The target is a DUF5659 domain-containing protein from the Patescibacteria group.

Target sequence: MKNEIQAHEGFYGTSDLALAAVISLSSPILIVDKRNPRRAEFYFRQDADLDRLVDEYWKGQLKVEPQQYFNQLRIVKARLYGEE

Starting binder sequence: SIYDRLAREFRAAIVSPDAKGRFKALRKEVRDFLRASDSLDAHRRLRKLIRKLIQEAFDQGASEAVFMGFLDIFLLVHSTMSERFGWSPADDQ

Predicted starting complex, target first:
């Protein structure tokens, strides 16, 4: 199932854990919407910096430090399953 | 006006310790407004107001409950405008 990003003026939402982890390296997670038990959504403030990052991600041009990415992925997963 | 009253209620909800309850009531008020109005322009005006208030919430560092409430209300307005008028965000770019 591909990530389909709905345009929510002011918000950017994704259910892709890798993309959510990458965005969260530089932007706080505003919402973790778990009301759909089959698909959690992570929401961020949409701005020009986020748009450029997302574009670089899809073009395969985004580079991240591996330990930072791994740690951030753990944080994103903890938001899904924990009460932290 | 109804818009001025809604703006005051939204701004109070942004800073409320009971944001979840306040936004639940606001969602109902927005739904009632949309059902009572058959004007695309009235819907557009409400959408613009909510968009402005979302930016104020960002600037104030609002809570997750506030952002969740705004997301739900904005989606309601967006889907209503699409279903009733064939509107899309591109129409107001």

Every structure and every effect on binding described here comes from computation, not from measurement.

Q: Trial 1 makes F70Y and D72Y in the binder's helix 4. What happens?

A: Predicted binding is greatly reduced. In the starting design, F70 rests against target F11 and D72 forms a salt bridge with target R35. The mutations add a hydroxyl to a hydrophobic contact and remove a paired charge. Either could be costly, but the variant cannot be placed reliably on the target. The starting design remains the reference, the best so far and the basis for the next trial.

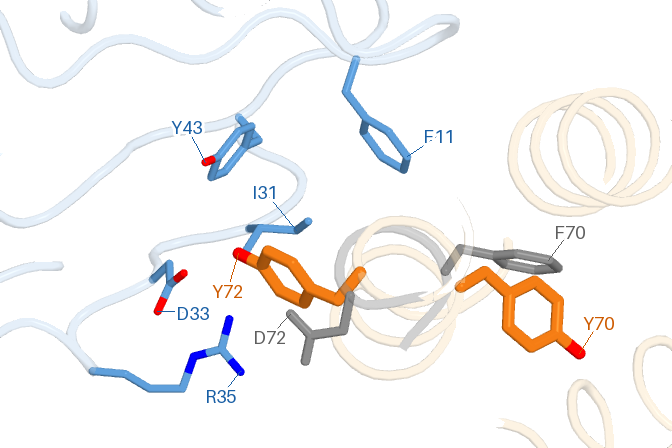
F70Y and D72Y laid onto the earlier pose, with old side chains gray, new ones orange and target residues, including F11 and R35, blue. In every panel, a dashed line is a polar contact in that particular model; the text goes by what most predictions agree on, which may be fewer bonds.

Q: What does F67Y, also in helix 4, do in trial 2?

A: The modelled interaction gets stronger, and this becomes the reference. Tyrosine keeps phenylalanine's contacts with target F11, L30 and I31, a hydrophobic patch on the strands. Elsewhere, binder H78 gains a hydrogen bond to target E9. That may help, though the contacts show no direct role for the new hydroxyl.

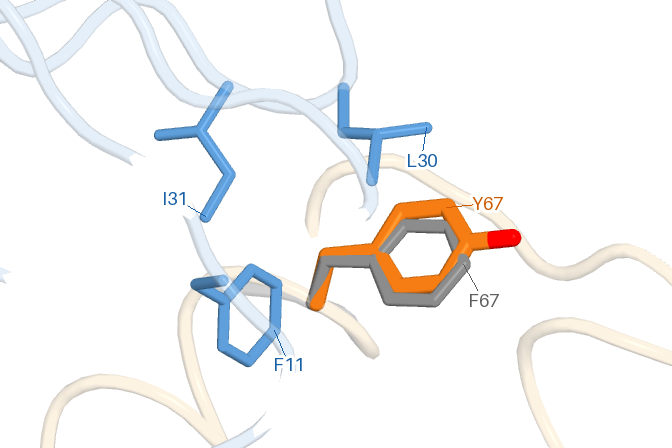
F67Y beside target F11, L30 and I31.

Q: Trial 3 combines R51Q in helix 3 with Y67Q and L71F in helix 4. How does it fare?

A: It is expected to be a much weaker binder, with no dependable pose, and is dropped. R51 loses its positive charge beside target E9, and Y67 loses the ring covering the hydrophobic patch. L71, nestled against target F11, I31 and Y43, becomes bulkier. Their effects cannot be separated.

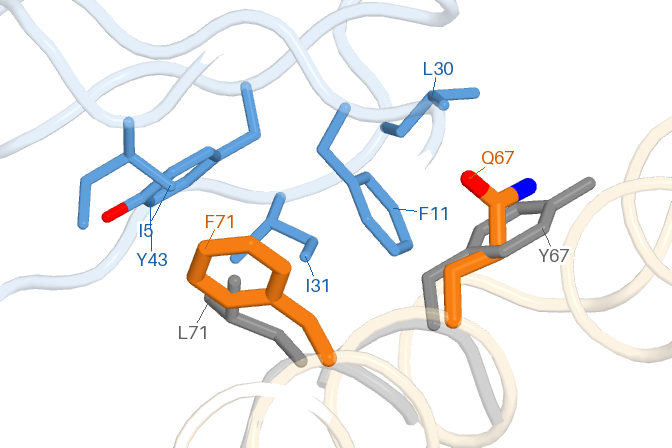
L71F and Y67Q laid onto the earlier pose, near target F11, L30, I31 and Y43.

Q: What about Q55N in helix 3 and M68F in helix 4, in trial 4?

A: Predicted binding is essentially unchanged, so the reference stays. The shorter N55 gives up a hydrogen bond to target R45 and only grazes it. F68 keeps methionine's contacts with target I31 and D33 and also reaches R35. The changes may be individually minor, or may offset each other.

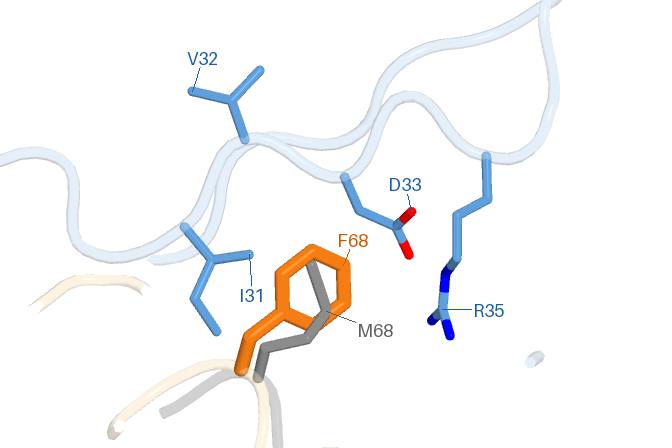
M68F beside target I31, D33 and R35.

Q: Trial 5 tries M68D alone. What is the result?

A: It is predicted to destabilize the complex severely and is discarded. Aspartate forms a salt bridge with target R35 but loses methionine's contacts with I31 and D33. The new charge pair apparently cannot replace that nonpolar cover, and an acid near target D33 may also be repelled.

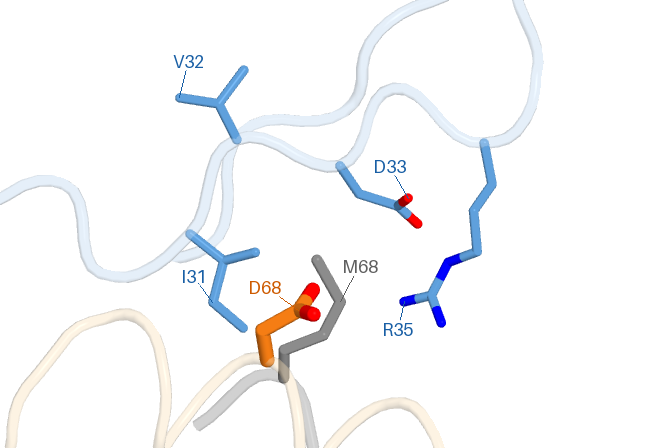
M68D with target I31, D33 and R35.

Q: In trial 6, what comes of F58W in helix 3 together with Y67R?

A: Predicted binding falls sharply, no trustworthy pose emerges, and neither mutation is kept. In the reference, F58 lies against target G10, F11, L30 and R45, sharing F11 and L30 with binder Y67. Tryptophan may be too large there, or arginine too polar for the patch, or both.

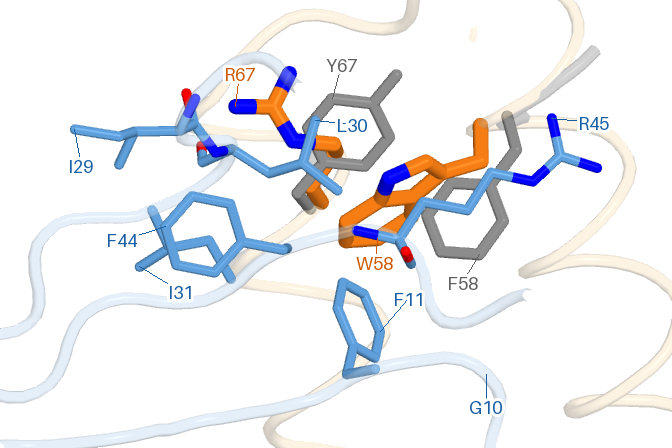
F58W and Y67R laid onto the earlier pose, near target G10, F11, L30, I31 and R45.

Q: Trial 7 makes E64M in helix 4. What follows?

A: The modelled interaction gets much weaker, so E64 stays. Glutamate touches target I31, hydrogen-bonds to the backbone of V32 and forms a salt bridge with R79, on a target helix. Methionine preserves only the I31 contact. With no other mutation present, the lost polar interactions are the likely cause.

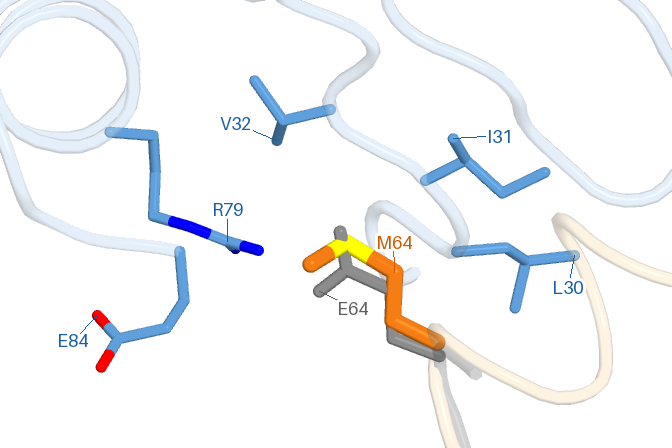
E64M near target I31, V32 and R79.

Q: How do L75K and H78R, both in helix 4, perform in trial 8?

A: They are predicted to improve binding, and both enter the reference. L75 only brushes target I5, whereas K75 hydrogen-bonds to target Y43. R78 gives up histidine's hydrogen bond and contact with target E9, and just skims H8. The lysine's bond or extra positive charge near target acids could explain the gain, but neither mutation is tested alone.

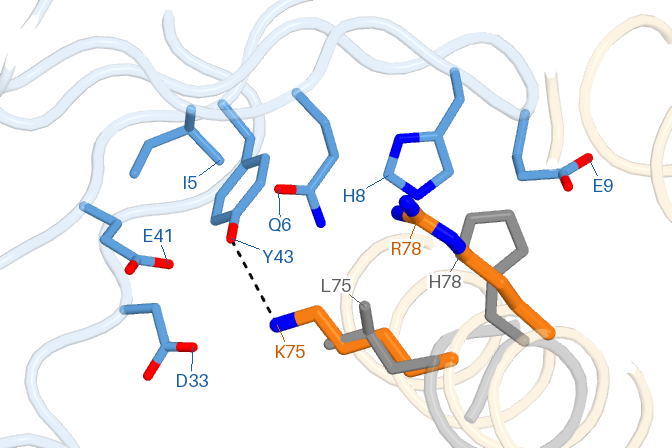
L75K and H78R near target I5, H8, E9 and Y43.

Q: What does M68F do by itself, in trial 9?

A: Predicted binding holds level, and methionine stays. In this reference M68 already reaches target I31, D33 and R35, and phenylalanine touches the same residues. Given the aspartate result, the position seems to need a sizeable nonpolar side chain, with or without a ring.

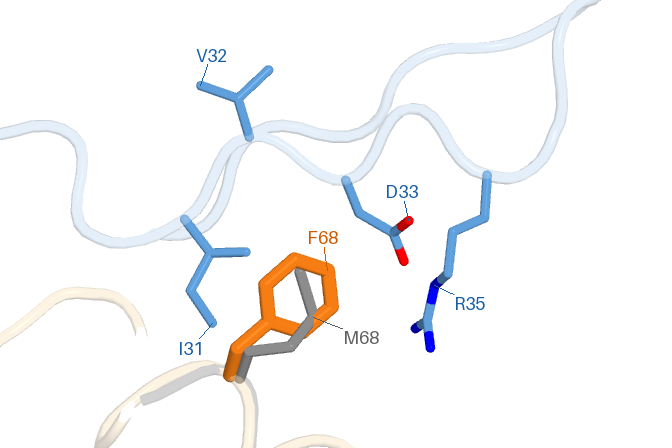
M68F against target I31, D33 and R35.

Q: Trial 10 introduces L71Y in helix 4. What is the effect?

A: The variant is expected to be a weaker binder, and L71 is retained. Tyrosine keeps leucine's contacts with target F11, I31 and Y43, reaches H8 and hydrogen-bonds to Y43. These additions do not explain the decline. Perhaps the ring crowds a site better suited to leucine, which would also fit trial 3, where L71F was among the mutations.

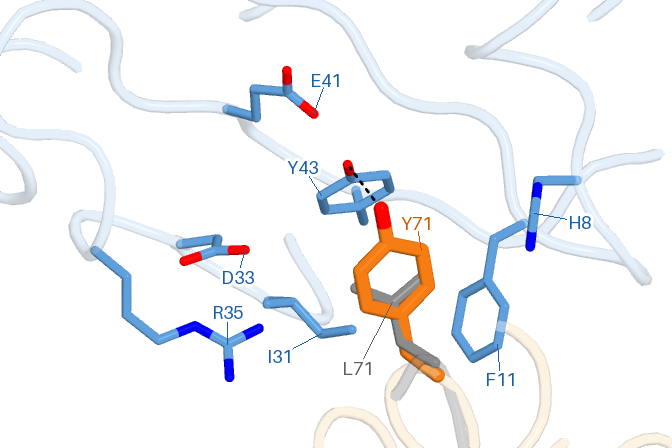
L71Y among target H8, F11, I31 and Y43.

Q: Trial 11 joins I54Q in helix 3 to Q55N and M68F. Where does that lead?

A: The modelled interaction is about as strong as before, and the reference stands. Q54 keeps isoleucine's contact with target F11 and adds a hydrogen bond to the backbone of E9. N55 again loses the bond to target R45, while F68 matches methionine's contacts. Binder R51 also loses its salt bridge to E9, and binder F74 its contact with F11, so gains and losses may cancel.

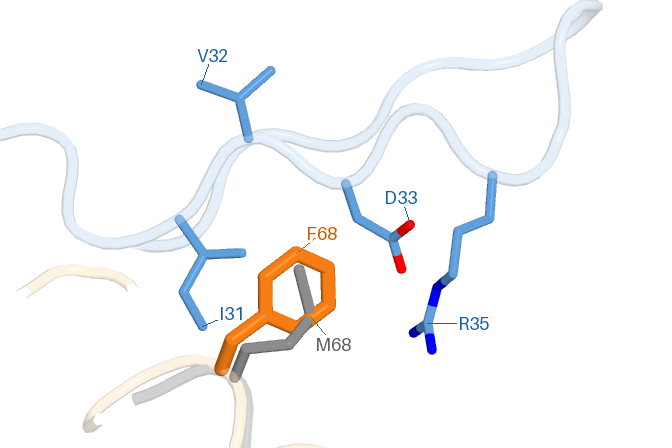
M68F alongside target I31, D33 and R35.

Q: What happens when trial 12 pairs E64L with M68F?

A: The pair is predicted to impair binding heavily and is set aside. Like methionine before it, L64 touches target I31 but cannot bond to the V32 backbone or pair with R79. F68 keeps the usual contacts and made little difference alone on this same reference, which points to E64L.

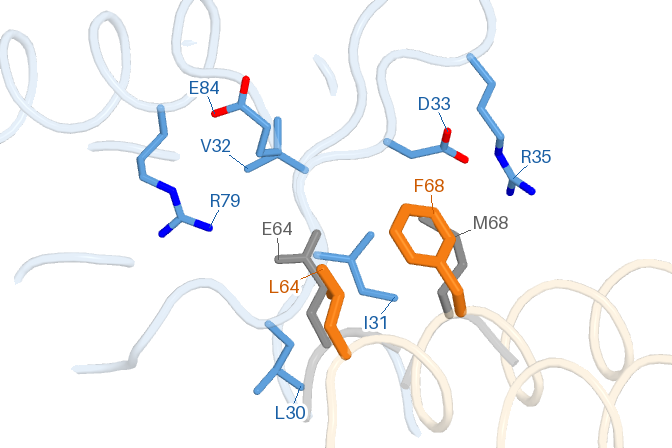
E64L and M68F near target I31, V32, D33, R35 and R79.

Q: Trial 13 changes neighbors in helix 4, with Y67L and M68R. How does that turn out?

A: Predicted binding is far lower, so neither is adopted. L67 still meets target F11, L30 and I31, though with a smaller side chain. R68 keeps target I31, leaves D33 and R35, and hydrogen-bonds to the V32 backbone, while binder E64 loses its own bond to V32. Binder K75 gains a salt bridge with target E41, and R51 loses its bridge to E9. Thinner hydrophobic cover and disruption of E64 are both plausible causes.

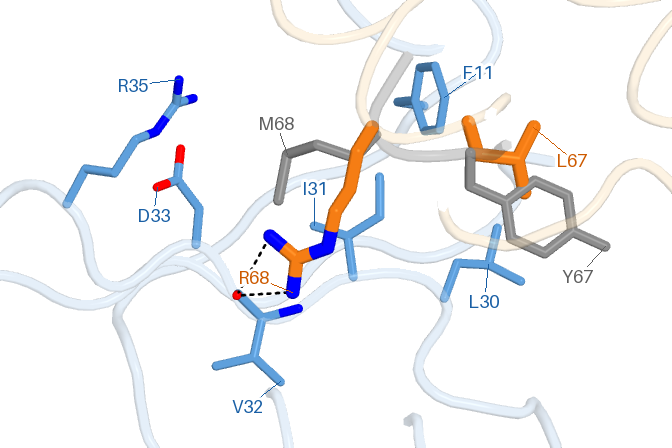
Y67L and M68R near target F11, L30, I31 and V32.

Q: What do R51H and F58M in helix 3, plus K75H in helix 4, do in trial 14?

A: They leave predicted binding about the same and are not carried forward. H51 touches target E9 without arginine's salt bridge. M58 keeps target F11, L30 and R45 but loses G10, and H75 no longer hydrogen-bonds to target Y43. The contacts alone would suggest a loss. Evidently these interactions can be spared in this combination, and flexible methionine may stand in adequately for the ring.

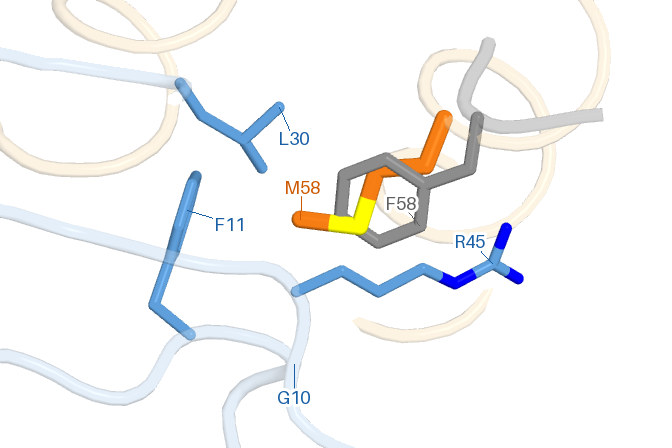
F58M with target G10, F11, L30 and R45.

Q: Trial 15 combines D59W in helix 3 with E64R and F74E in helix 4. What is the outcome?

A: The modelled interaction gets far weaker, and the variant is dropped. The binder takes a different pose. W59 touches target R35, where D59 paired with R45. R64 forms a salt bridge with target E9, abandoning I31, V32 and R79. E74 meets target L30, where F74 lay against E9 and F11. In the original pose, R64 would face a positive charge and E74 a negative one, which may explain the move.

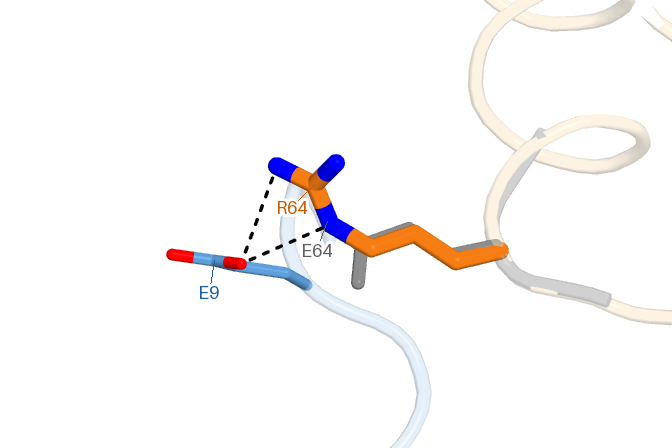
E64R with target E9, with the old binder laid onto the new pose.

Q: In trial 16, how does I54Q fare with F74L and M81L in helix 4?

A: The combination is predicted to stabilize the complex and becomes the reference. Q54 trades contact with target F11 for a hydrogen bond to the E9 backbone, in a target loop. The smaller L74 keeps E9 but lets go of F11. Position 81 has no consistent target contact before or after. Binder K75 gains contact with target H8, while binder R47 no longer rests against E9. The backbone bond may help, but it also appeared in trial 11 without a net gain, so no single mutation earns the credit.

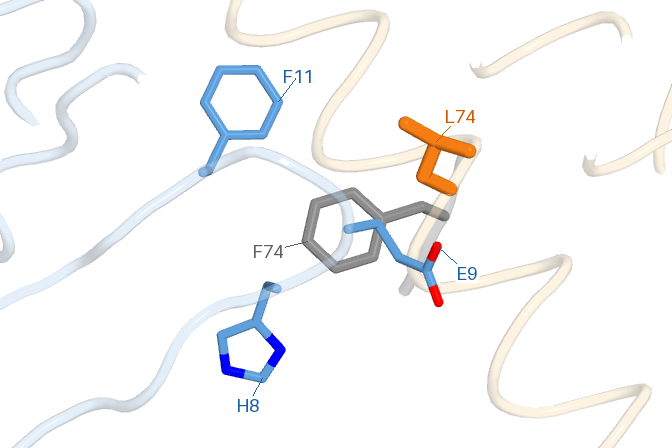
F74L near target H8, E9 and F11.

Q: Trial 17 makes Q54R and F58I, both in helix 3. What results?

A: Predicted binding is greatly reduced, the pose is too uncertain to read, and the reference stays. Arginine replaces the glutamine bonded to the target's E9 backbone. Isoleucine, short and branched near its own backbone, may not span target G10, F11, L30 and R45 as F58 does.

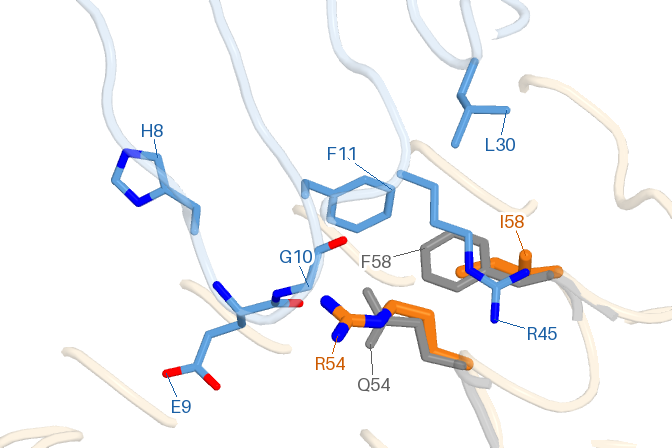
Q54R and F58I laid onto the earlier pose, near target E9, G10, F11, L30 and R45.

Q: And Q54R with F58L and L74F, in trial 18?

A: This is expected to be a much weaker binder and is not kept. R54 preserves the bond to the target's E9 backbone and spreads onto G10 and F11. L58 holds target F11 and R45 but loses G10 and L30, while F74 has only glancing contact with E9, which leucine rested against. Binder R51 and R78 lose packing against E9, and Q55 loses its bond to R45. Arginine crowding and reduced cover at 58 are both candidates, since these trials never separate them.

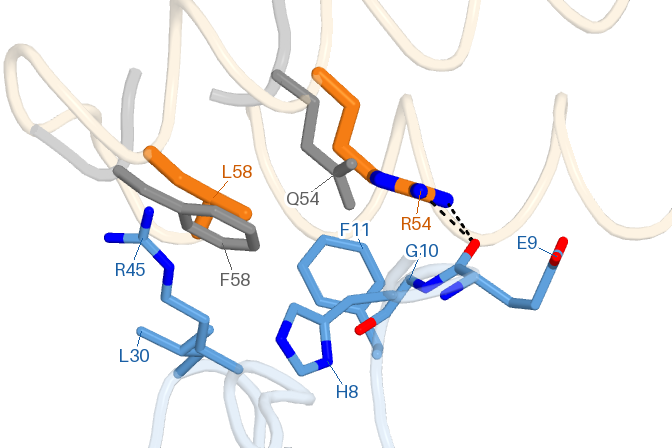
Q54R and F58L near target E9, G10, F11, L30 and R45.

The best design overall comes from trial 16. It carries I54Q, F67Y, F74L, L75K, H78R and M81L, has a confidently modelled interface, and is predicted to bind far better than the start.

Final binder sequence: SIYDRLAREFRAAIVSPDAKGRFKALRKEVRDFLRASDSLDAHRRLRKLIRKLQQEAFDQGASEAVYMGFLDILKLVRSTLSERFGWSPADDQ

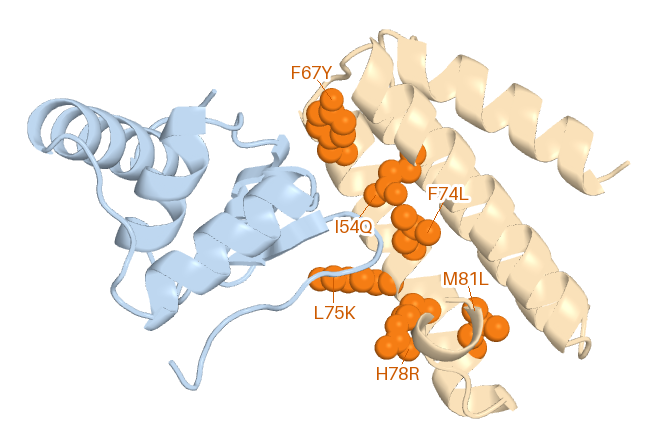
The whole final complex, with the target pale blue, the binder pale orange and side chains that differ from the start as orange spheres.

For this target, the predictions favor a hydrophobic center over target F11, L30 and I31, supplied by binder F58, Y67, M68, F70 and L71. Tyrosine is preferred to phenylalanine at 67, and leucine to tyrosine at 71. Position 68 takes methionine or phenylalanine. At 58, phenylalanine is the best-supported choice, with methionine tolerated in one combination.

Around that center, the clearest polar preference is binder E64, which engages both the target's V32 backbone and R79. Binder D59 and D72 pair with target R45 and R35, though neither is tested alone. Target E9 meets binder R47, R51, R78 and L74, with Q54 bonded to its backbone, and binder K75 bonds to target Y43. The bonds made by R51, Q55 and K75 appear more negotiable than those of E64.

The predictions argue against a nonpolar residue at 64, an acid at 68 and tyrosine at 71. They also give reason for caution, from combined mutations only, about arginine at 54, 64 or 68, losing the ring at 67, and tryptophan, isoleucine or leucine at 58. A new salt bridge or hydrogen bond is no guarantee of better predicted binding, especially if it disturbs the hydrophobic center.